# Mutating an antibody Fv against a Methanobrevibacter ASCH domain-containing protein

The target, an ASCH domain-containing protein from Methanobrevibacter: MISLGFNNEFVNPVKEGVKTSTIRKHFNGKIGDKIAAYNADLFLPSFTNRSKSFGYIKITQILYIRFDEIDKEVARTEGYLHEDILKEDLYAIYDDELKDSTLLYYIQFEFIPLEQEDDTDESAE

The starting antibody Fv: VH: EVQLVESGGGLVQPGRSLRLSCAASGFTIKSYSMNWVRQAPGKGLEWVSGIWRYNGKGSYADSVQGRFTISRDNGKNSLYLQMNSLRAEDTALYFCAKIPIERVIQVGMDVWGQGTMVTVSS VL: QSELTQPRSVSGSPGQSVTISCTGSSSVIGWLGFVHWYQQHPGKAPKLLISGNDNRPSGVPDRFSGSKSGNTASLTISGLQAEDEADYYCQSFDYVSGTKVFGTGTDVTVL

Computed backbone of the complex, before any changes:
């Protein structure tokens, strides 16, 4: 099982279902995979301690899109309110390799919390 | 040695045009989000225009939209502001400012020039 | 067009704490927004003081701190010193218009 890092500012958006996708140049997972999600500002990509994850993401769709196909709807699922900000951040990661025609994985997911821990919610229903 | 030096300011009549330049040294402007910010005498800071790194296109404050054009020349490592149809309210000290190479919304403008004064009066 | 509102002035005695607020709509200070703070002494260019809501650039004294809650960002100067007398501006990105926005500015006076 692979793991995926998210910058600290996206941890809560992922947990709350506001961010439901991630854009990556490289991805070898499949639809249905349950992938450990970790805070990339706290841990290196090679760090494999699963107990440090903030939860899991279940892959629901994988699309291969051009950089210039990133629009307002893609930005929204990425947890951005403006597509130019998303494109700037991607450009900061991939630099001169990122051309209009560059293909990127557009990976959609659902968040799965670490555990079902609070019994008090059962009684309130 | 990271520096920004603005030039091209001066006294100009309303309705005329002026072109500001900002020469960058110690870094490559292509790699950074570049901005123009102005300050009218005795007033606060007003963002005027910025240029996106990934496509080189400008964004503009409503007060200058359609009159001002931001551009860059990567070969000369310079940023420009073409100001057309100038008005008295465009009178200000104009700064050039840079945002670091990291993500543009998380980091503010870390390097500023000293500014070039534009005075629009008859 | 978006607006970031700051108090016109704030004052304090040496050694006291002062806090400057910066309030805007959710399109400029919302949950995903980032607010930066600049210090400007008379006749000088602005200097980046706080970046990304709460990050202090190298060389900025640790008495400066930033925070954000709801649609309000705050700059706190603890242990106020004479050299802190200056104008302070917040700045953010307006996600609706795609433009950057400076706050109205705050004059800090050290009594």

The site includes helical target residues such as Glu9, Pro13 and Glu16, a loop from Gly79 to His82, and a helical stretch from Asp84 to Ala92. It mixes acidic side chains with nonpolar ones.

Binder residues carry H: or L: for the heavy or light chain, target residues have no prefix, and numbering is sequential along each chain. All structures and binding effects here are computed, not measured.

## 1. H:R103Q

The starting design is the running best. It has no reliable pose, so the contacts of H:Arg103 in CDR-H3 are unknown. Does glutamine here compromise recognition?

Yes, predicted recognition suffers, and the mutation is dropped. The variant has no reliable pose either, so contacts cannot explain the result, though losing a positive charge may matter at an acidic site.

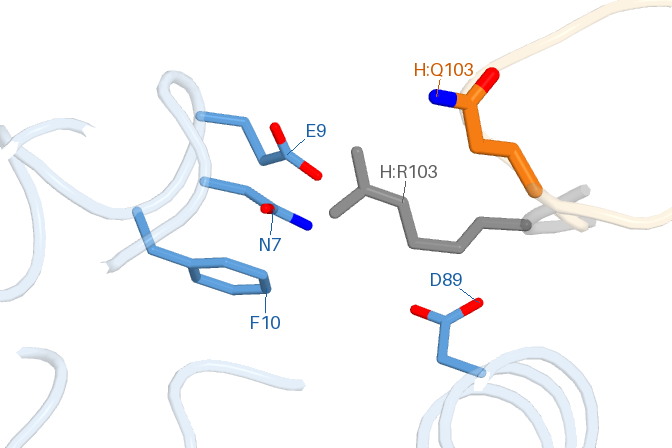
H:R103Q near target Asn7, Glu9 and Asp89, with the old side chain gray, the new one orange and target residues blue. Dashes in these pictures mark polar contacts in a single prediction; some don't hold up in repeat predictions, and the text doesn't count them.

## 2. L:W31Y/L:Y95D

L:Trp31 in CDR-L1 and L:Tyr95 in CDR-L3 also lack assignable contacts. Claim: with tyrosine and aspartate in their places, the variant is a better binder than the running best. Agree or disagree?

Agree: it is predicted to bind far better and becomes the running best. L:Tyr31 lies against target Pro13, Glu16 and Val18 and hydrogen-bonds to Glu16, while L:Asp95 touches Leu81. Tyrosine plausibly suits its patch by offering a ring to nonpolar neighbors and a hydroxyl to the acid, but neither mutation can be credited alone.

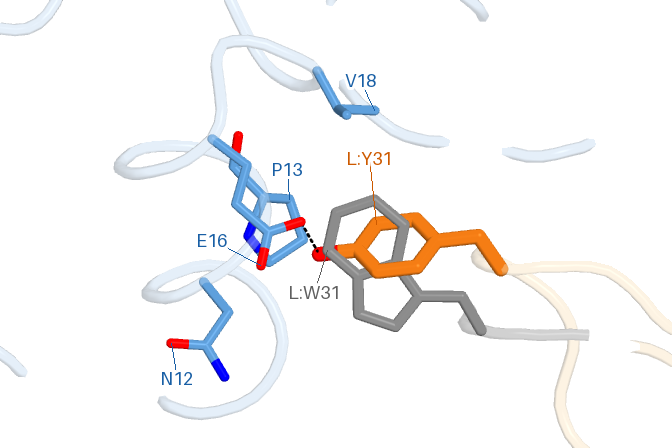
L:W31Y with target Asn12, Pro13, Glu16 and Val18.

## 3. H:Y54N/L:F93L

H:Tyr54 in CDR-H2 contacts target Phe67, Asp84, Lys87, Glu88 and Tyr91, with a hydrogen bond to Asp84 and a backbone one to Glu88. L:Phe93 in CDR-L3 rests on His82 and Ile85. Can you tell if asparagine and leucine compromise binding?

They do, severely, in the prediction. The variant cannot be placed with confidence and is discarded. The smaller side chains probably fail to cover what the rings covered, though their shares of the loss are unknown.

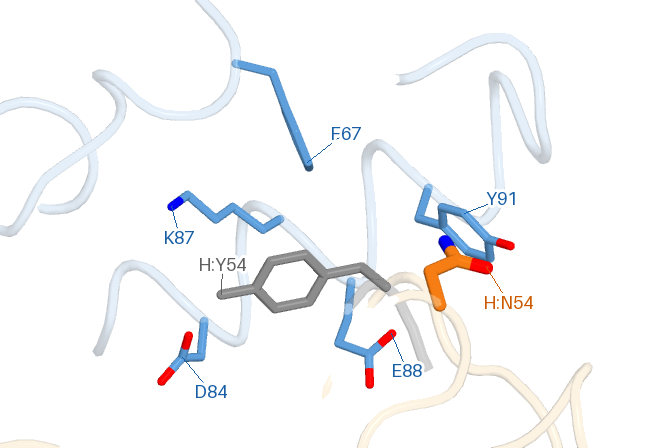
H:Y54N overlaid on the earlier design's pose, with target Phe67, Asp84, Lys87, Glu88 and Tyr91.

## 4. L:L32Y/L:F93N

L:Leu32 in CDR-L1 touches target Val18, Gly79 and Leu81, and L:Phe93 meets His82 and Ile85. Will tyrosine and asparagine let the binder engage more strongly?

No, modelled engagement is far weaker, and the running best stands. No dependable pose emerges. Tyrosine may crowd the target loop, asparagine may give up nonpolar packing, or both.

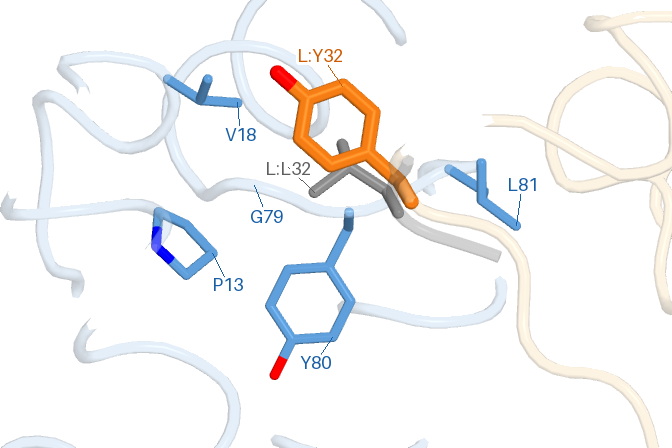
L:L32Y overlaid on the earlier design's pose, with target Val18, Gly79 and Leu81.

## 5. H:W52R/H:I105S

H:Trp52 in CDR-H2 covers target Asp84, Ile85 and Glu88, and H:Ile105 in CDR-H3 also touches Ile85. Does binding rise when they become arginine and serine?

No, predicted binding falls sharply, and the pair is rejected. The pose becomes uncertain. Arginine might seem to suit the two acids, but taking two hydrophobic partners from Ile85 may cost more than the charge repays.

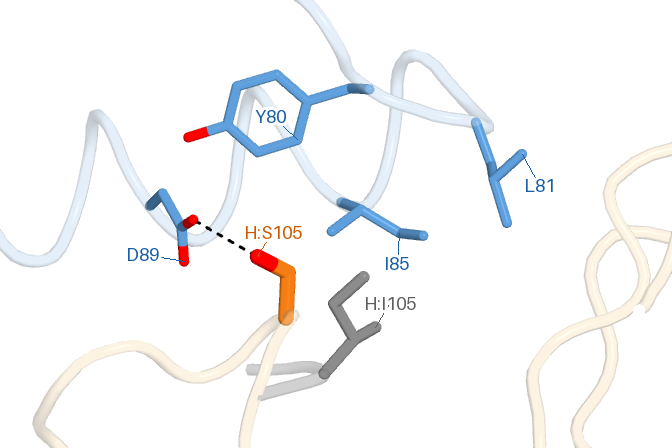
H:I105S with target Tyr80, Leu81, Ile85 and Asp89.

## 6. H:V104H/L:L32T

H:Val104 in CDR-H3 only grazes target Asp89, while L:Leu32 meets Val18, Gly79 and Leu81. Compare the histidine and threonine variant with the running best: which binds more tightly?

The running best is predicted to, and it stays. H:His104 touches and hydrogen-bonds to Asn7 and makes a backbone hydrogen bond to Tyr80, and H:Gln106 gains contact with Ile85. L:Thr32, however, keeps only Gly79. Lost nonpolar packing may outweigh the new hydrogen bonds, which must compete with water, or histidine may itself fit poorly.

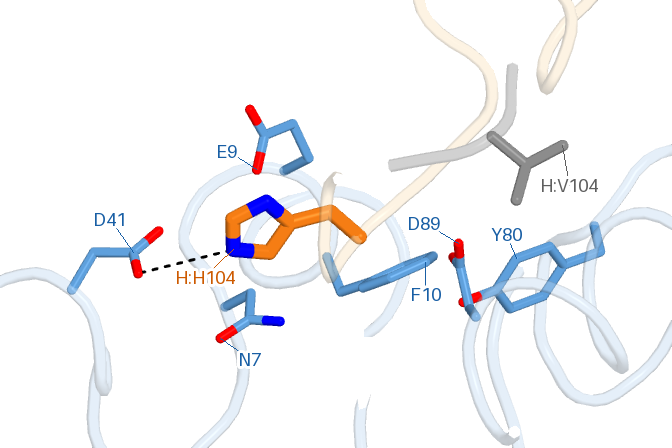
H:V104H, with the old binder overlaid on the new pose, near target Asn7, Tyr80 and Asp89.

## 7. H:W52H/H:Y54H

H:Trp52 and H:Tyr54 together cover the target helix from Asp84 to Tyr91, and the tyrosine also reaches Phe67. Does histidine at both positions compromise recognition?

Yes, computed recognition is far poorer, and neither mutation is kept. No trustworthy pose remains. Histidine is aromatic but smaller and more polar, which suggests that at least one position needs a broader, more hydrophobic ring.

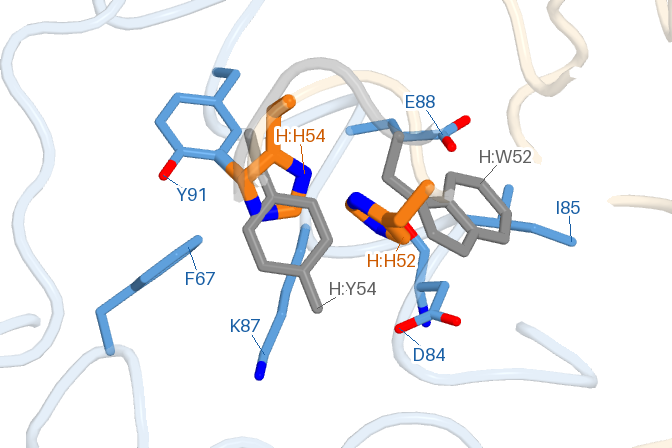
H:W52H/H:Y54H with target Phe67, Asp84, Ile85, Glu88 and Tyr91.

## 8. L:Y31L/L:F93Y

L:Tyr31 contacts target Pro13, Glu16 and Val18 and hydrogen-bonds to Glu16, while L:Phe93 sits on His82 and Ile85. Claim: leucine and tyrosine here make a better binder. Agree or disagree?

Disagree; it is expected to bind far worse, so the running best holds. Its placement is unreliable. Leucine's side chain cannot hydrogen-bond to Glu16, a plausible cause, although this step does not separate the mutations.

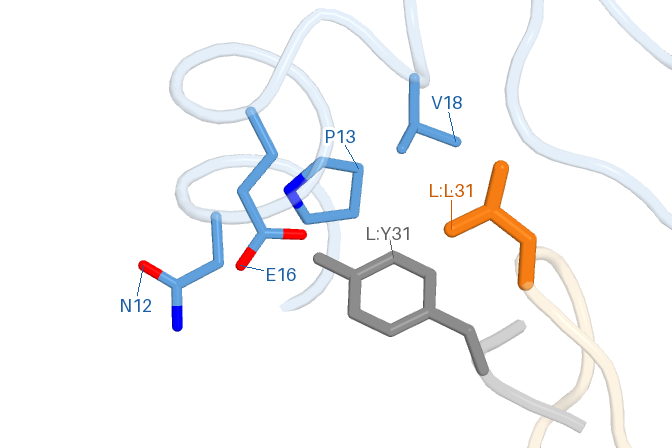
L:Y31L with target Asn12, Pro13, Glu16 and Val18.

## 9. H:Q106H

H:Gln106 in CDR-H3 just brushes target Glu9. Can you tell if histidine compromises binding?

It does not: predicted binding is about the same, and glutamine stays. H:His106 packs against Glu9, but this fuller contact apparently adds little.

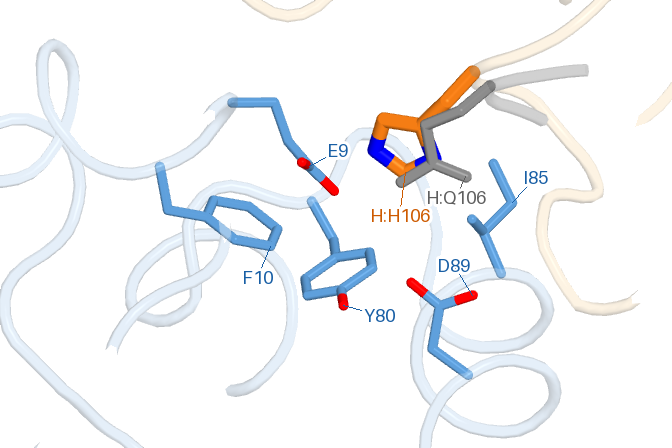
H:Q106H with target Glu9, Phe10, Tyr80 and Ile85.

## 10. L:D95E

L:Asp95 touches target Leu81. Will the longer glutamate let the binder engage more strongly?

No, about as strongly in the model, so aspartate remains. L:Glu95 still touches Leu81, while H:Arg103 gains contact with Asn7 and L:Leu32 with Pro13. With the charge preserved, the position seems to accept either length.

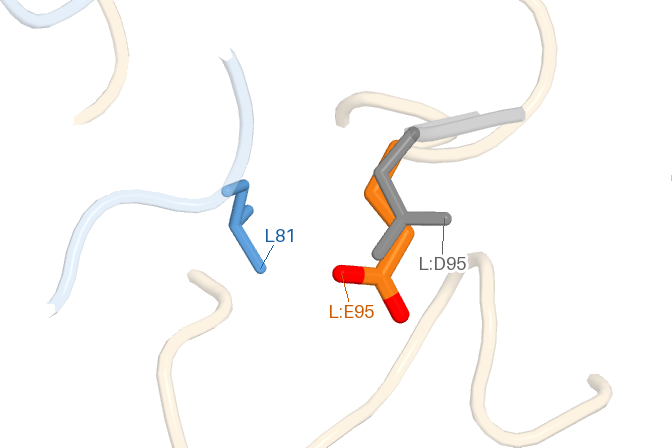
L:D95E with target Leu81.

## 11. H:I105S/L:F93Y

H:Ile105 and L:Phe93 both contact target Ile85, and the latter also meets His82. Does binding rise with serine and tyrosine?

No, predicted binding stays roughly flat, and the pair is not carried forward. H:Ser105 touches Tyr80 and hydrogen-bonds to Asp89. L:Tyr93 keeps His82 and Ile85 and adds Leu81, which L:Leu32 loses. Unless these mutations offset each other, their tolerance points to H:W52R and L:Y31L as the likelier causes of the losses in steps 5 and 8.

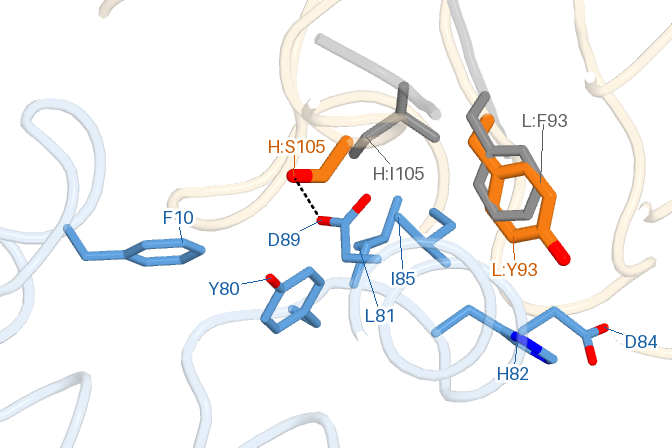
H:I105S/L:F93Y with target Tyr80, Leu81, His82, Ile85 and Asp89.

## 12. L:G33N

L:Gly33 in CDR-L1 scarcely reaches target Leu81. Which binds more tightly, the asparagine variant or the running best?

The variant is predicted to, and it becomes the running best. L:Asn33 packs against Leu81, as L:Phe93 now does too, although L:Leu32 loses Val18. Adding a side chain probably helps enclose the target's leucine.

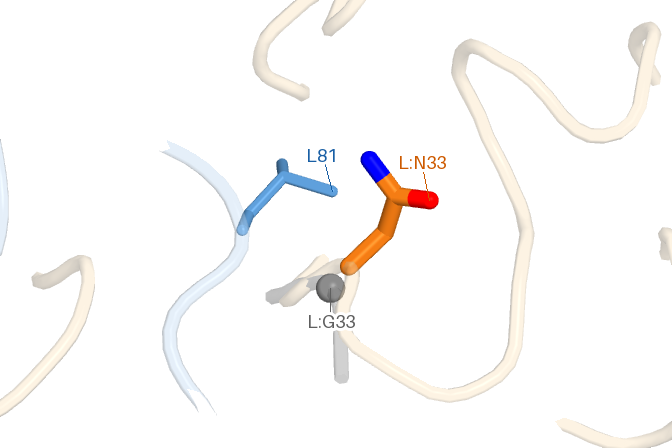
L:G33N with target Leu81.

## 13. H:W52F

H:Trp52 spans target Asp84, Ile85 and Glu88. Does phenylalanine compromise recognition?

Yes, modelled recognition is worse, and tryptophan stays. H:Phe52 keeps both acids but loses Ile85. Elsewhere, H:Arg103 gains a salt bridge with Asp41 and L:Leu32 regains Val18, apparently without making up the loss. This single mutation suggests that tryptophan's larger ring system matters because it reaches Ile85.

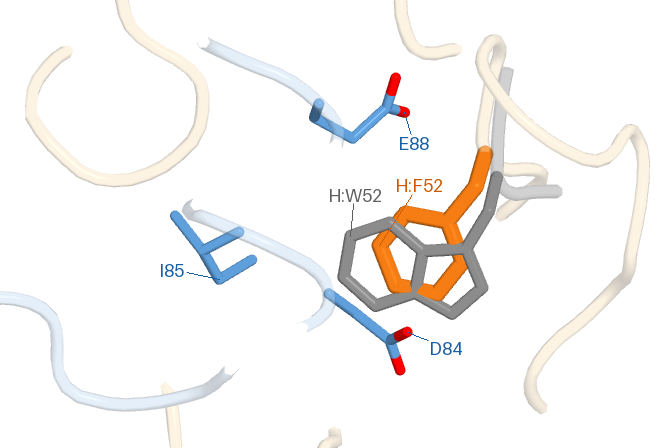
H:W52F with target Asp84, Ile85 and Glu88.

## 14. H:R53S/H:I105S

H:Arg53 in CDR-H2 touches target Glu88 and Tyr91, holding Glu88 through a salt bridge and hydrogen bonds involving backbone atoms. In the running best, H:Ile105 now contacts Glu9, Phe10 and Tyr80, with a backbone hydrogen bond to Asp89. Claim: serine at both positions makes a better binder. Agree or disagree?

Agree: predicted binding improves, making this the running best. H:Ser53 gives up the salt bridge but hydrogen-bonds to Glu88 through backbone and side chain, and still touches Tyr91. H:Ser105 only skims Tyr80, Ile85 and Asp89. Meanwhile, H:Arg103 gains contact with Asn7, and L:Asp95 forms a salt bridge with Lys72. Smaller side chains may let the loops settle more favorably, though neither mutation is tested alone.

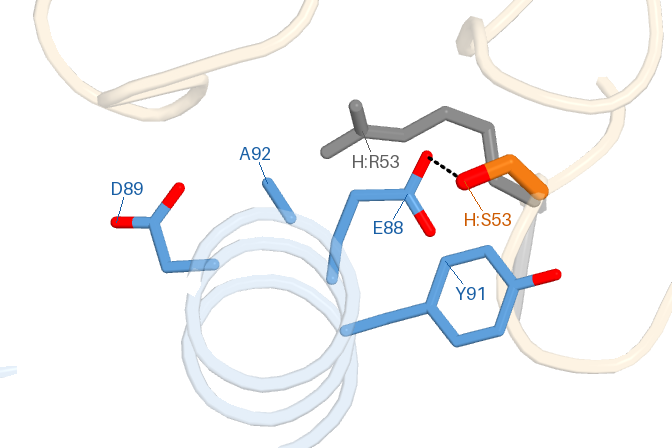
H:R53S with target Glu88, Asp89, Tyr91 and Ala92.

## What the target wants from a binder

The best design in the series carries H:R53S/H:I105S/L:W31Y/L:G33N/L:Y95D. It has a confidently modelled interface and is predicted to bind far better than the start.

Its sequence: VH: EVQLVESGGGLVQPGRSLRLSCAASGFTIKSYSMNWVRQAPGKGLEWVSGIWSYNGKGSYADSVQGRFTISRDNGKNSLYLQMNSLRAEDTALYFCAKIPIERVSQVGMDVWGQGTMVTVSS VL: QSELTQPRSVSGSPGQSVTISCTGSSSVIGYLNFVHWYQQHPGKAPKLLISGNDNRPSGVPDRFSGSKSGNTASLTISGLQAEDEADYYCQSFDDVSGTKVFGTGTDVTVL

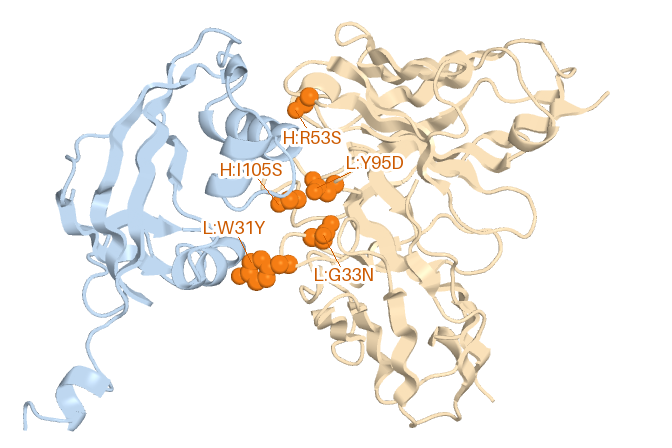
The whole final complex, with the target pale blue, the binder pale orange and side chains that differ from the start as orange spheres.

Along the target helix from Asp84 to Tyr91, the predictions favor large aromatics at H:Trp52 and H:Tyr54, with the clearest evidence for tryptophan. They also favor a small hydrogen-bonding residue between them, H:Ser53, at least when paired with H:Ser105.

In the light chain, they favor L:Tyr31 against Pro13, Glu16 and Val18, and a close fit around Leu81 from L:Leu32, L:Asn33, L:Phe93 and L:Asp95. Tyrosine appears tolerable in place of L:Phe93, and glutamate in place of L:Asp95.

Complementary charges complete the modelled interface: H:Arg103 pairs with Glu9 and Asp41, L:Asp95 with Lys72, and the untested H:Lys30 with Asp96.

The predictions disfavor shrinking H:Trp52 or replacing H:Arg103 with glutamine. On the evidence of paired mutations, they also caution against losing the ring at L:Tyr31 or L:Phe93, shrinking H:Tyr54, or swapping L:Leu32 for a bulky or polar residue. Extra polar contacts do not reliably make up for lost packing around the target's Leu81 and Ile85.